Substitutions in a minibinder against RuvC

The target is the crossover junction endodeoxyribonuclease RuvC from the Parcubacteria group.

Target sequence: MNTPINSSSTSFLRRQTKPKKIVLGIDPGLGRMGYAVLAGTLSQPKILTVGCLETSSKLVHGQRLVALSSGVQKILRQYKPTIIAIEKLYFSKNVKTALQVAEARGAIMLELTQGKCPIVELSPQAVKLAATGVGNADKLMVQKMLKLIFKLKQVPKPDDAADALAVALCGLSQIK

Starting binder: MSEDDENLSDEEVHKRAIFLTKKVVNKIFGGGGKSKLSLEEKKKIMEELFKGRPKRTRSLVLSILMNMYPDEGFDQVVQ

Backbone model:
């Protein structure tokens, strides 16, 4: 004789247990891609990792893209993010730099998309607003706020890692 | 009234201070760059935003603003 009501409470806990919110933030680049992985909530964010993937300038361009994609794949396997945040691409005055970043971003996006995790694309203004309260904050202001928010002794280096941390923080603000 | 001030954990004070700092920064510097507001205008905005906030939270926000904006006169806002 089964007790139908109490069996649903056990199933309810398993089915109603929400996955932990893990955000991967990415600052795209060919020679150096920033990444940061956050857990927790916007009010209590926790850094799981922050760093950069670097690709050797001795590799031909296509091989650099493969190295970048492979590094992203390793990050995805290790941290299994529930959401991915990446900054939107905007044109720069340096056409060569813009093309390199666009190609790197394409390779990164391909790999992220194959992971089937939701991806949010964030404007630079949204990233700055989430970090500082001001959408046109300069880089130093963003870095000062990151130190305060995460109680860090130093801003993550290189700057690409700090940028990715800000992107991840903004991505965390997008979770409902 | 700041009745809850004495019972707030350091983590909660930190969280509230970060949130309030972002609001102050948005209101004073939302147009970007250096603020065009006088020190008295900044003080008035801060008084409005600090209304009803715990003393520990307000003090931490001021310390943060002094660090972020050393040339904006926040060191002259004494509580």
């Amino acid at each position: 004789m089964n007790t139908p009501i109490n069996s649903s409470s056990t199933s309810f806990l398993r089915r109603q247990t929400k996955p932990k919110k893990i955000v991967l933030g990415i600052d795209p680049g060919l020679g150096r891609m920033g990444y940061a992985v956050l857990a927790g909530t916007l009010s209590q964010p926790k850094i799981l990792t922050v760093g950069c993937l670097e690709t050797s300038s001795k590799l031909v361009h296509g091989q650099r893209l493969v190295a970048l994609s492979s590094g992203v794949q390793k990050i995805l396997r290790q941290y299994k993010p529930t959401i991915i945040a990446i900054e939107k691409l905007y044109f720069s005055k340096n056409v060569k730099t813009a093309l390199q970043v666009a190609e790197a971003r394409g390779a990164i996006m391909l790999e992220l998309t194959q992971g089937k995790c939701p991806i949010v694309e964030l404007s630079p203004q949204a990233v700055k607003l989430a970090a500082t309260g001001v959408g046109n904050a300069d880089k130093l202001m963003v870095q000062k706020m990151l130190k305060l928010i995460f109680k860090l002794k130093q801003v993550p280096k290189p700057d690409d890692a700090a940028d990715a941390l800000a992107v991840a923080l903004c991505g965390l603000s997008q979770i409902k | 009234m700041s009745e809850d001030d004495e019972n707030l954990s350091d983590e909660e004070v930190h969280k509230r201070a970060i949130f309030l700092t972002k609001k102050v920064v948005n209101k004073i510097f939302g147009g970007g760059g250096k603020s065009k507001l006088s020190l008295e205008e900044k003080k008035k905005i801060m008084e409005e935003l600090f209304k009803g906030r715990p003393k520990r939270t307000r003090s931490l926000v001021l310390s943060i603003l002094m660090n972020m904006y050393p040339d904006e006169g926040f060191d002259q806002v004494v509580q």

All structures and changes in binding described here are computed predictions, not measurements.

Q: Round 1 takes the starting binder as its template, the best design so far. What do E11→L and K22→R in helix 1 do?

A: The variant scores far below the template and cannot be placed reliably on the target. Binder E11 only grazes target Q44 and K151, whereas K22 hydrogen-bonds to the backbone of target A130 and rests against M145. Arginine's broader tip may fit poorly there, but either substitution could be responsible.

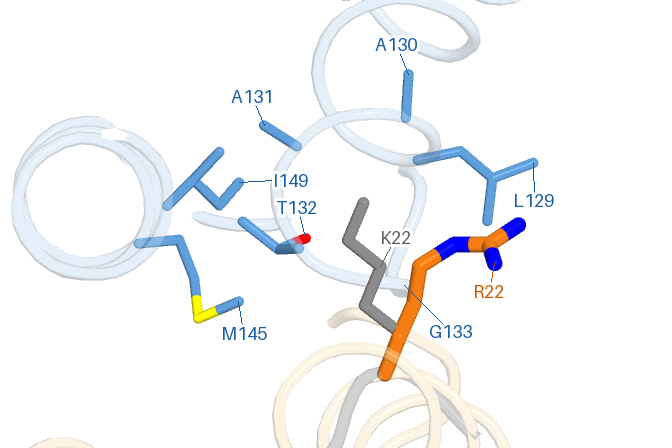
K22→R overlaid on the earlier pose near target A130 and M145, with the old side chain gray, the new one orange and target residues blue. Throughout, dashed lines are the polar contacts of just the one model drawn; only those that persist from model to model count as bonds in the text.

Q: How does the binder fare with K15→E in helix 1 and M68→S in helix 3?

A: Predicted binding is greatly reduced, and no dependable pose emerges. In the template, K15 touches target S43, and M68 lies across target M141, M145 and L148. Small, polar serine probably covers that hydrophobic patch badly, though the charge reversal may also contribute.

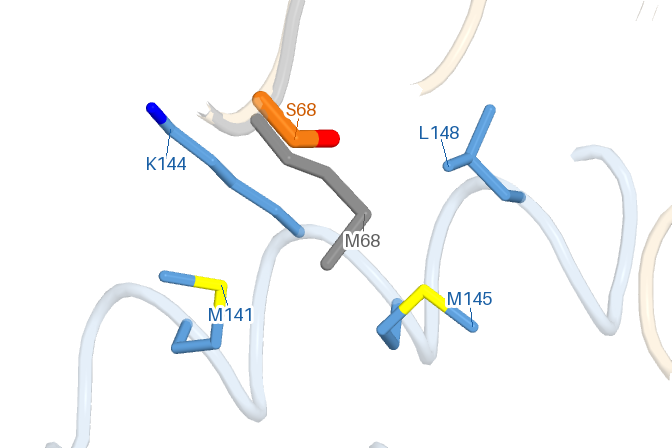
M68→S overlaid on the earlier pose, beside target M141, M145 and L148.

Q: What happens with K22→I alone?

A: It scores below the template. Isoleucine keeps the contact with target M145 and adds T132, but has no amino group to bond with A130. Elsewhere, binder I18 loses target M145, while binder F19 and N26 gain packing against target S43 and G133, respectively. The new contacts apparently fail to offset the losses.

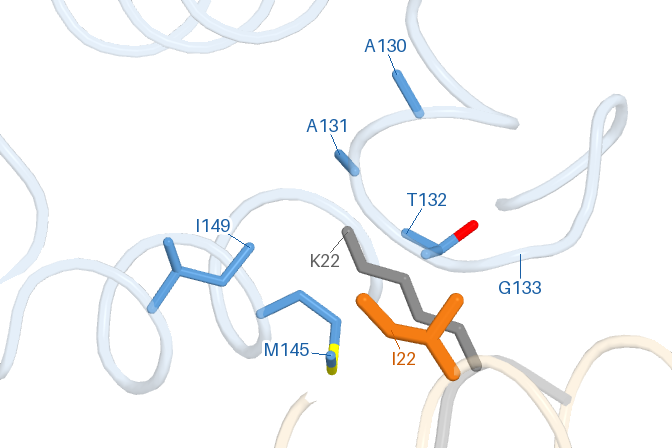
K22→I with target A130, T132 and M145.

Q: What is the effect of H14→Q in helix 1?

A: The predicted effect is strongly negative, leaving the binder's placement uncertain. H14 hydrogen-bonds to the backbone of target L148 and leans on target K151. Glutamine can also donate a hydrogen bond, so the ring's shape probably matters too.

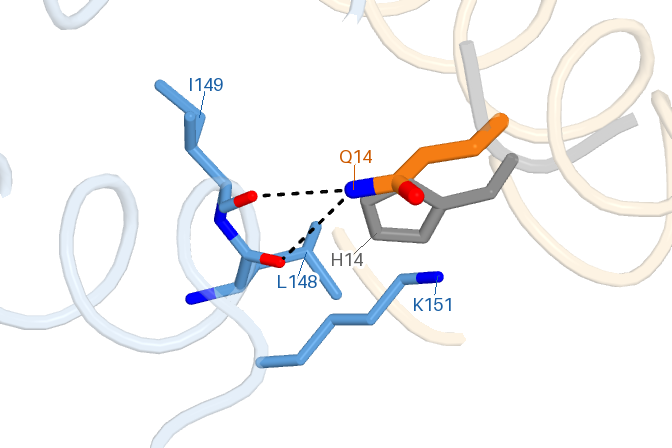
H14→Q with target L148, I149 and K151.

Q: How does I18→W, one helical turn along, compare?

A: It is far inferior by the score, with no trustworthy pose. Binder I18 nestles among target M145, L148 and I149. Tryptophan is also hydrophobic, but its double ring is probably too bulky for that space.

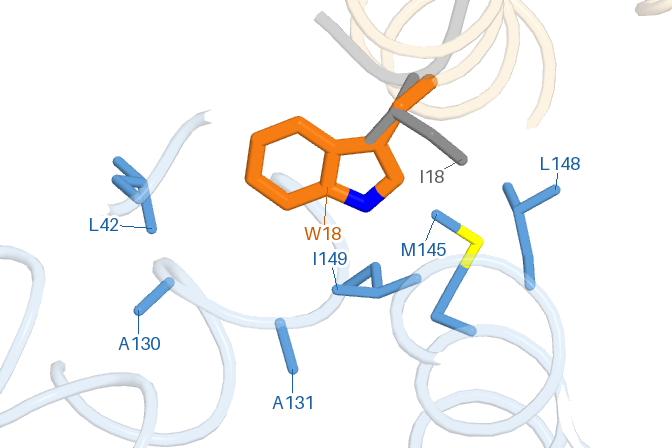
I18→W with target M145, L148 and I149.

Q: What comes of pairing H14→I with V25→I, both in helix 1?

A: The pair is predicted to bind much worse, and its position is unresolved. Isoleucine cannot reproduce the hydrogen bond from binder H14 to target L148. That seems more disruptive than slightly enlarging V25, which touches target V134, but this round does not separate them.

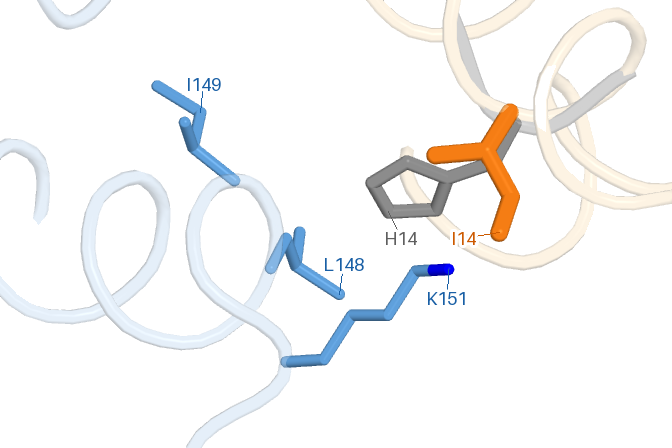
H14→I overlaid on the earlier pose, near target L148 and K151.

Q: What does M68→L do in helix 3?

A: Predicted binding is improved, and this variant becomes the template. Where methionine touches target M141, M145 and L148, leucine touches K144 and M145. Binder V25 also gains target M141, while binder I18 loses M145. Leucine may supply hydrophobic surface with less flexibility to give up, though the contacts alone do not explain the gain.

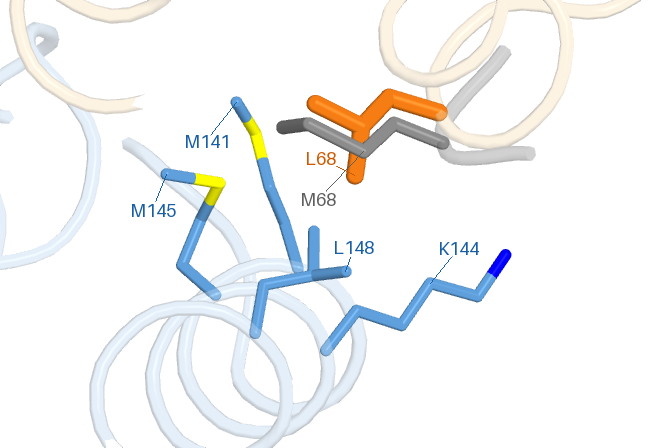
M68→L with target M141, K144, M145 and L148.

Q: With L68 in place, what follows from K22→L and F29→V in helix 1?

A: The design scores far below the template and has no reliable pose. Template K22 bonds to the backbone of target A130 and lies along T132, G133 and M145, while binder F29 merely brushes target V134. Losing lysine's hydrogen bond is a plausible cause, although shrinking F29 could also matter.

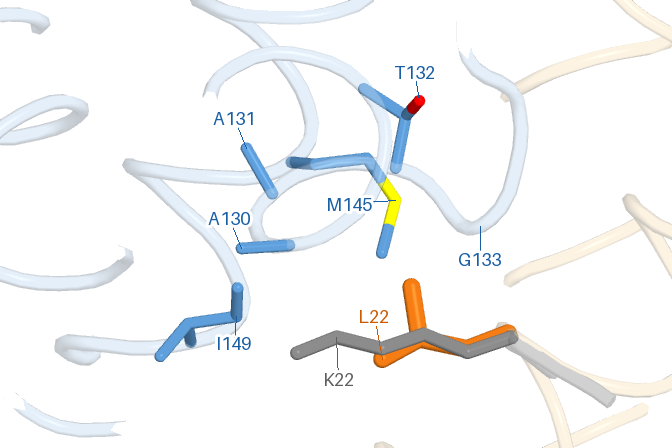
K22→L with target A130, T132, G133 and M145.

Q: How does H14→F fare?

A: It is predicted to bind far worse, with no clear placement. Phenylalanine offers a flat ring to target K151 but lacks a nitrogen to bond with target L148. Together with the glutamine result, this suggests that the site needs both shape and polarity.

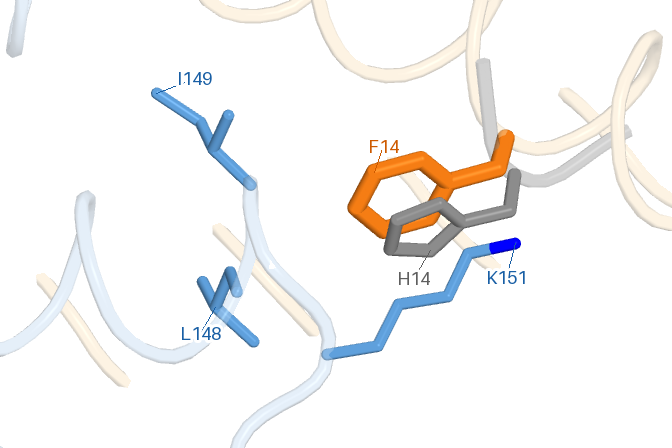
H14→F with target L148, I149 and K151.

Q: What about H14→L in helix 1 together with L68→V in helix 3?

A: Predicted binding falls sharply, and the pose is uncertain. Leucine removes the side-chain hydrogen bond to target L148, and valine may be too short to reach target K144 and M145 as L68 does. Either loss might suffice.

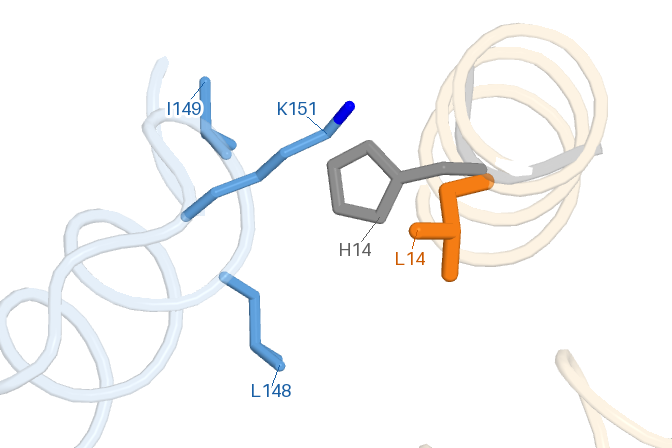
H14→L overlaid on the earlier pose, near target L148 and K151.

Q: Where does K22→V rank?

A: It scores far below the template, without a credible pose. Valine cannot make lysine's hydrogen bond to target A130, and it probably lacks the reach to cover target T132, G133 and M145.

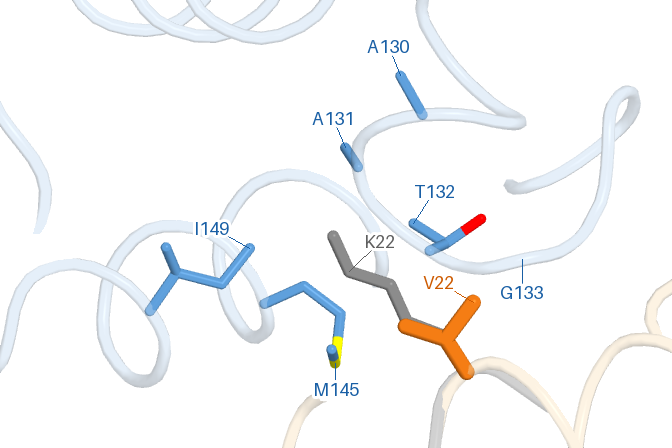
K22→V overlaid on the earlier pose, near target A130 and M145.

Q: What do E11→V in helix 1 and Y69→L in the loop after helix 3 bring?

A: Their predicted effect is strongly negative, and the complex cannot be modelled with confidence. In this template E11 hydrogen-bonds to target Q44, and Y69 rests on target M141. The pair removes both a polar link and an aromatic surface, so the cause remains ambiguous.

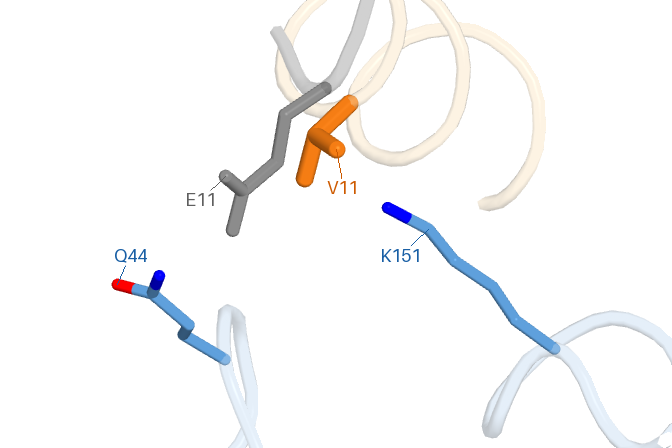
E11→V overlaid on the earlier pose, near target Q44 and K151.

Q: How does E11→K combine with L68→P?

A: The result is inferior by the score, and the binder adopts a different pose. Its residue 11 trades the bond to target Q44 for contact with S173, and residue 68 moves from target K144 and M145 to K151. Proline may distort helix 3, though the charge reversal could also drive the shift.

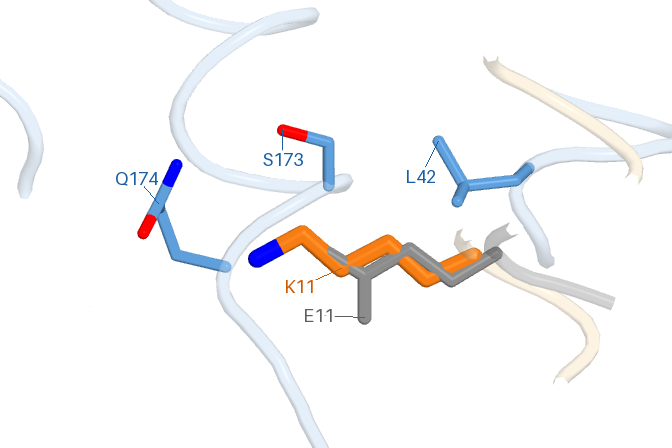
E11→K with the old binder overlaid on the new pose, near target L42, S173 and Q174.

Q: What results from V25→I in helix 1 and M46→I in helix 2?

A: The pair scores above the template, and both are carried forward. Like valine, I25 touches target V134 and M141, while binder residue 46 has no lasting target contact before or after. The extra carbon at 25 may fill space better, or I46 may help the binder's fold; the unchanged contacts cannot tell us which.

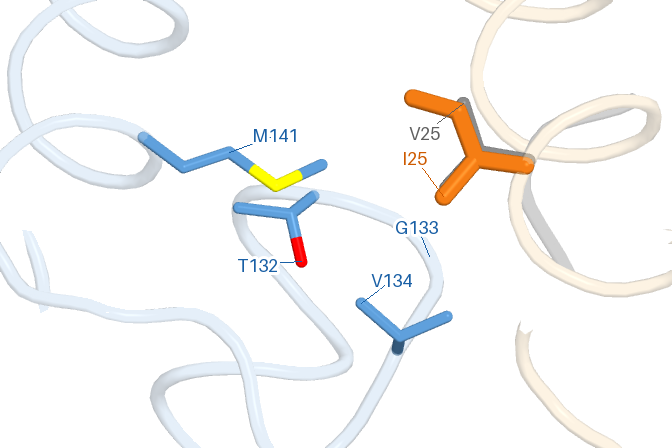
V25→I with target V134 and M141.

Q: What does I25→Q do to this template?

A: Predicted binding is greatly reduced, and no pose is dependable. Glutamine brings a polar amide to where isoleucine meets target V134 and M141, presumably sacrificing hydrophobic packing without compensation in this sequence context.

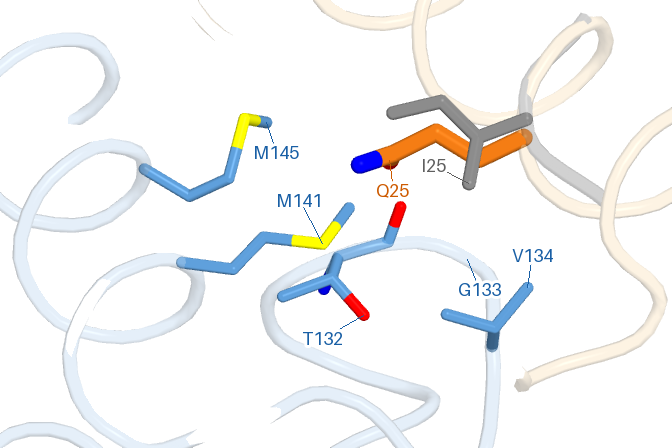
I25→Q overlaid on the earlier pose, near target T132, V134 and M141.

Q: How do K22→I and N26→H, a turn apart in helix 1, perform?

A: They are predicted to bind worse. H26 preserves asparagine's hydrogen bond to the backbone of target G133 and adds packing there. I22 retains target M145 but loses the bond to A130, and binder I25 and I64 part from target V134 and L148, respectively. Round 3 makes K22→I the likelier cause.

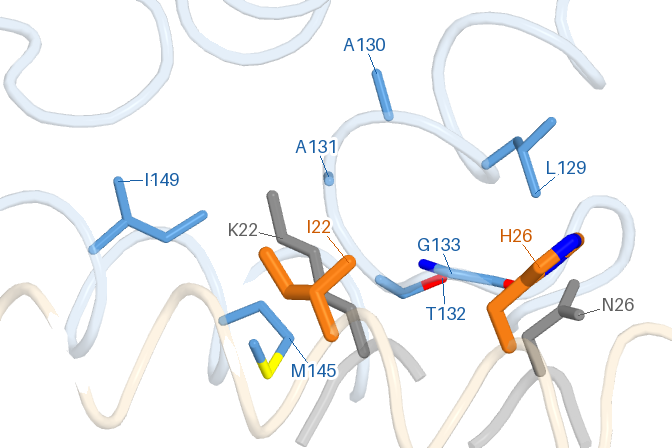
K22→I and N26→H with target A130, G133 and M145.

Q: What is the outcome of K15→S in helix 1?

A: The predicted effect is positive, so S15 joins the template. Both lysine and serine touch target S43, leaving the gain unexplained by contacts. A short polar side chain may simply sit more easily beside this target loop.

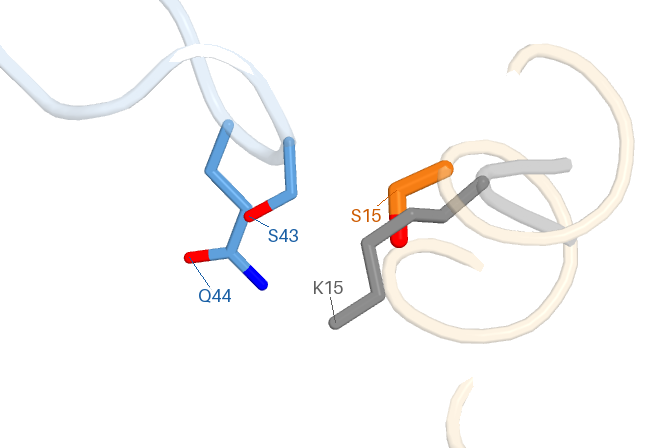
K15→S with target S43 and Q44.

Q: What happens when I25→Q comes with N67→D in helix 3?

A: The variant is superior by the score and becomes the template. Q25 leaves target V134 and M141 to lie against T132 and hydrogen-bond to its backbone. D67 loses asparagine's faint touch on target K144, and binder L68 gains target L148. The new bond may repay the lost packing. Since I25→Q alone scores far below its template in round 15, the outcome seems to depend on D67, S15 or both.

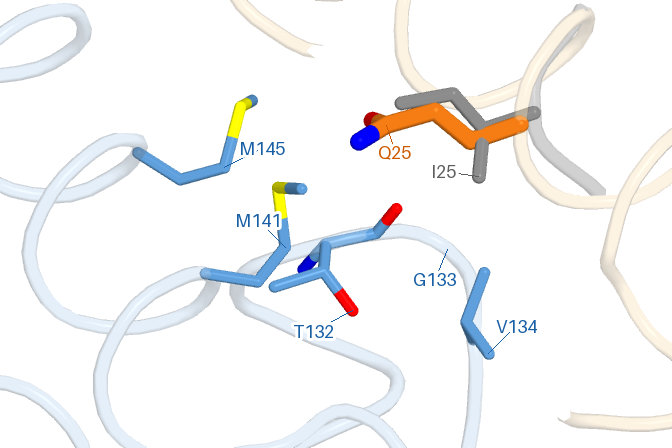
I25→Q with target T132, V134 and M141.

The best design overall carries K15→S, V25→Q, M46→I, N67→D and M68→L relative to the start. It scores far above the starting binder, and its interface is predicted with confidence.

Final binder: MSEDDENLSDEEVHSRAIFLTKKVQNKIFGGGGKSKLSLEEKKKIIEELFKGRPKRTRSLVLSILMDLYPDEGFDQVVQ

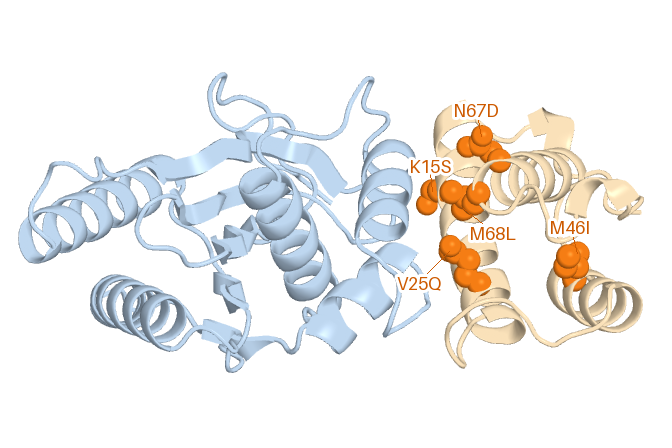
The final complex, with the target pale blue, the binder pale orange and side chains that differ from the start as orange spheres.

The predictions favor a binder whose first helix hydrogen-bonds to the target's backbone: binder H14 to target L148, K22 to A130 and N26 to G133, joined in the final model by S15 to S43 and Q25 to T132. Histidine at 14 and lysine at 22 have the strongest support, since every variant replacing either scores lower. Binder position 15 prefers serine to lysine, and acidic E11 ends up in a salt bridge with target K151.

They also favor well-sized nonpolar surfaces against the target's helix, with binder I18 on target L148 and I149, L68 across M141, K144, M145 and L148, and Y69 on M141. They argue against tryptophan at binder position 18 and, from paired substitutions only, against serine, valine or proline at 68. Position 25 accepts valine or isoleucine, while glutamine is favored there only in the design that also carries S15 and D67.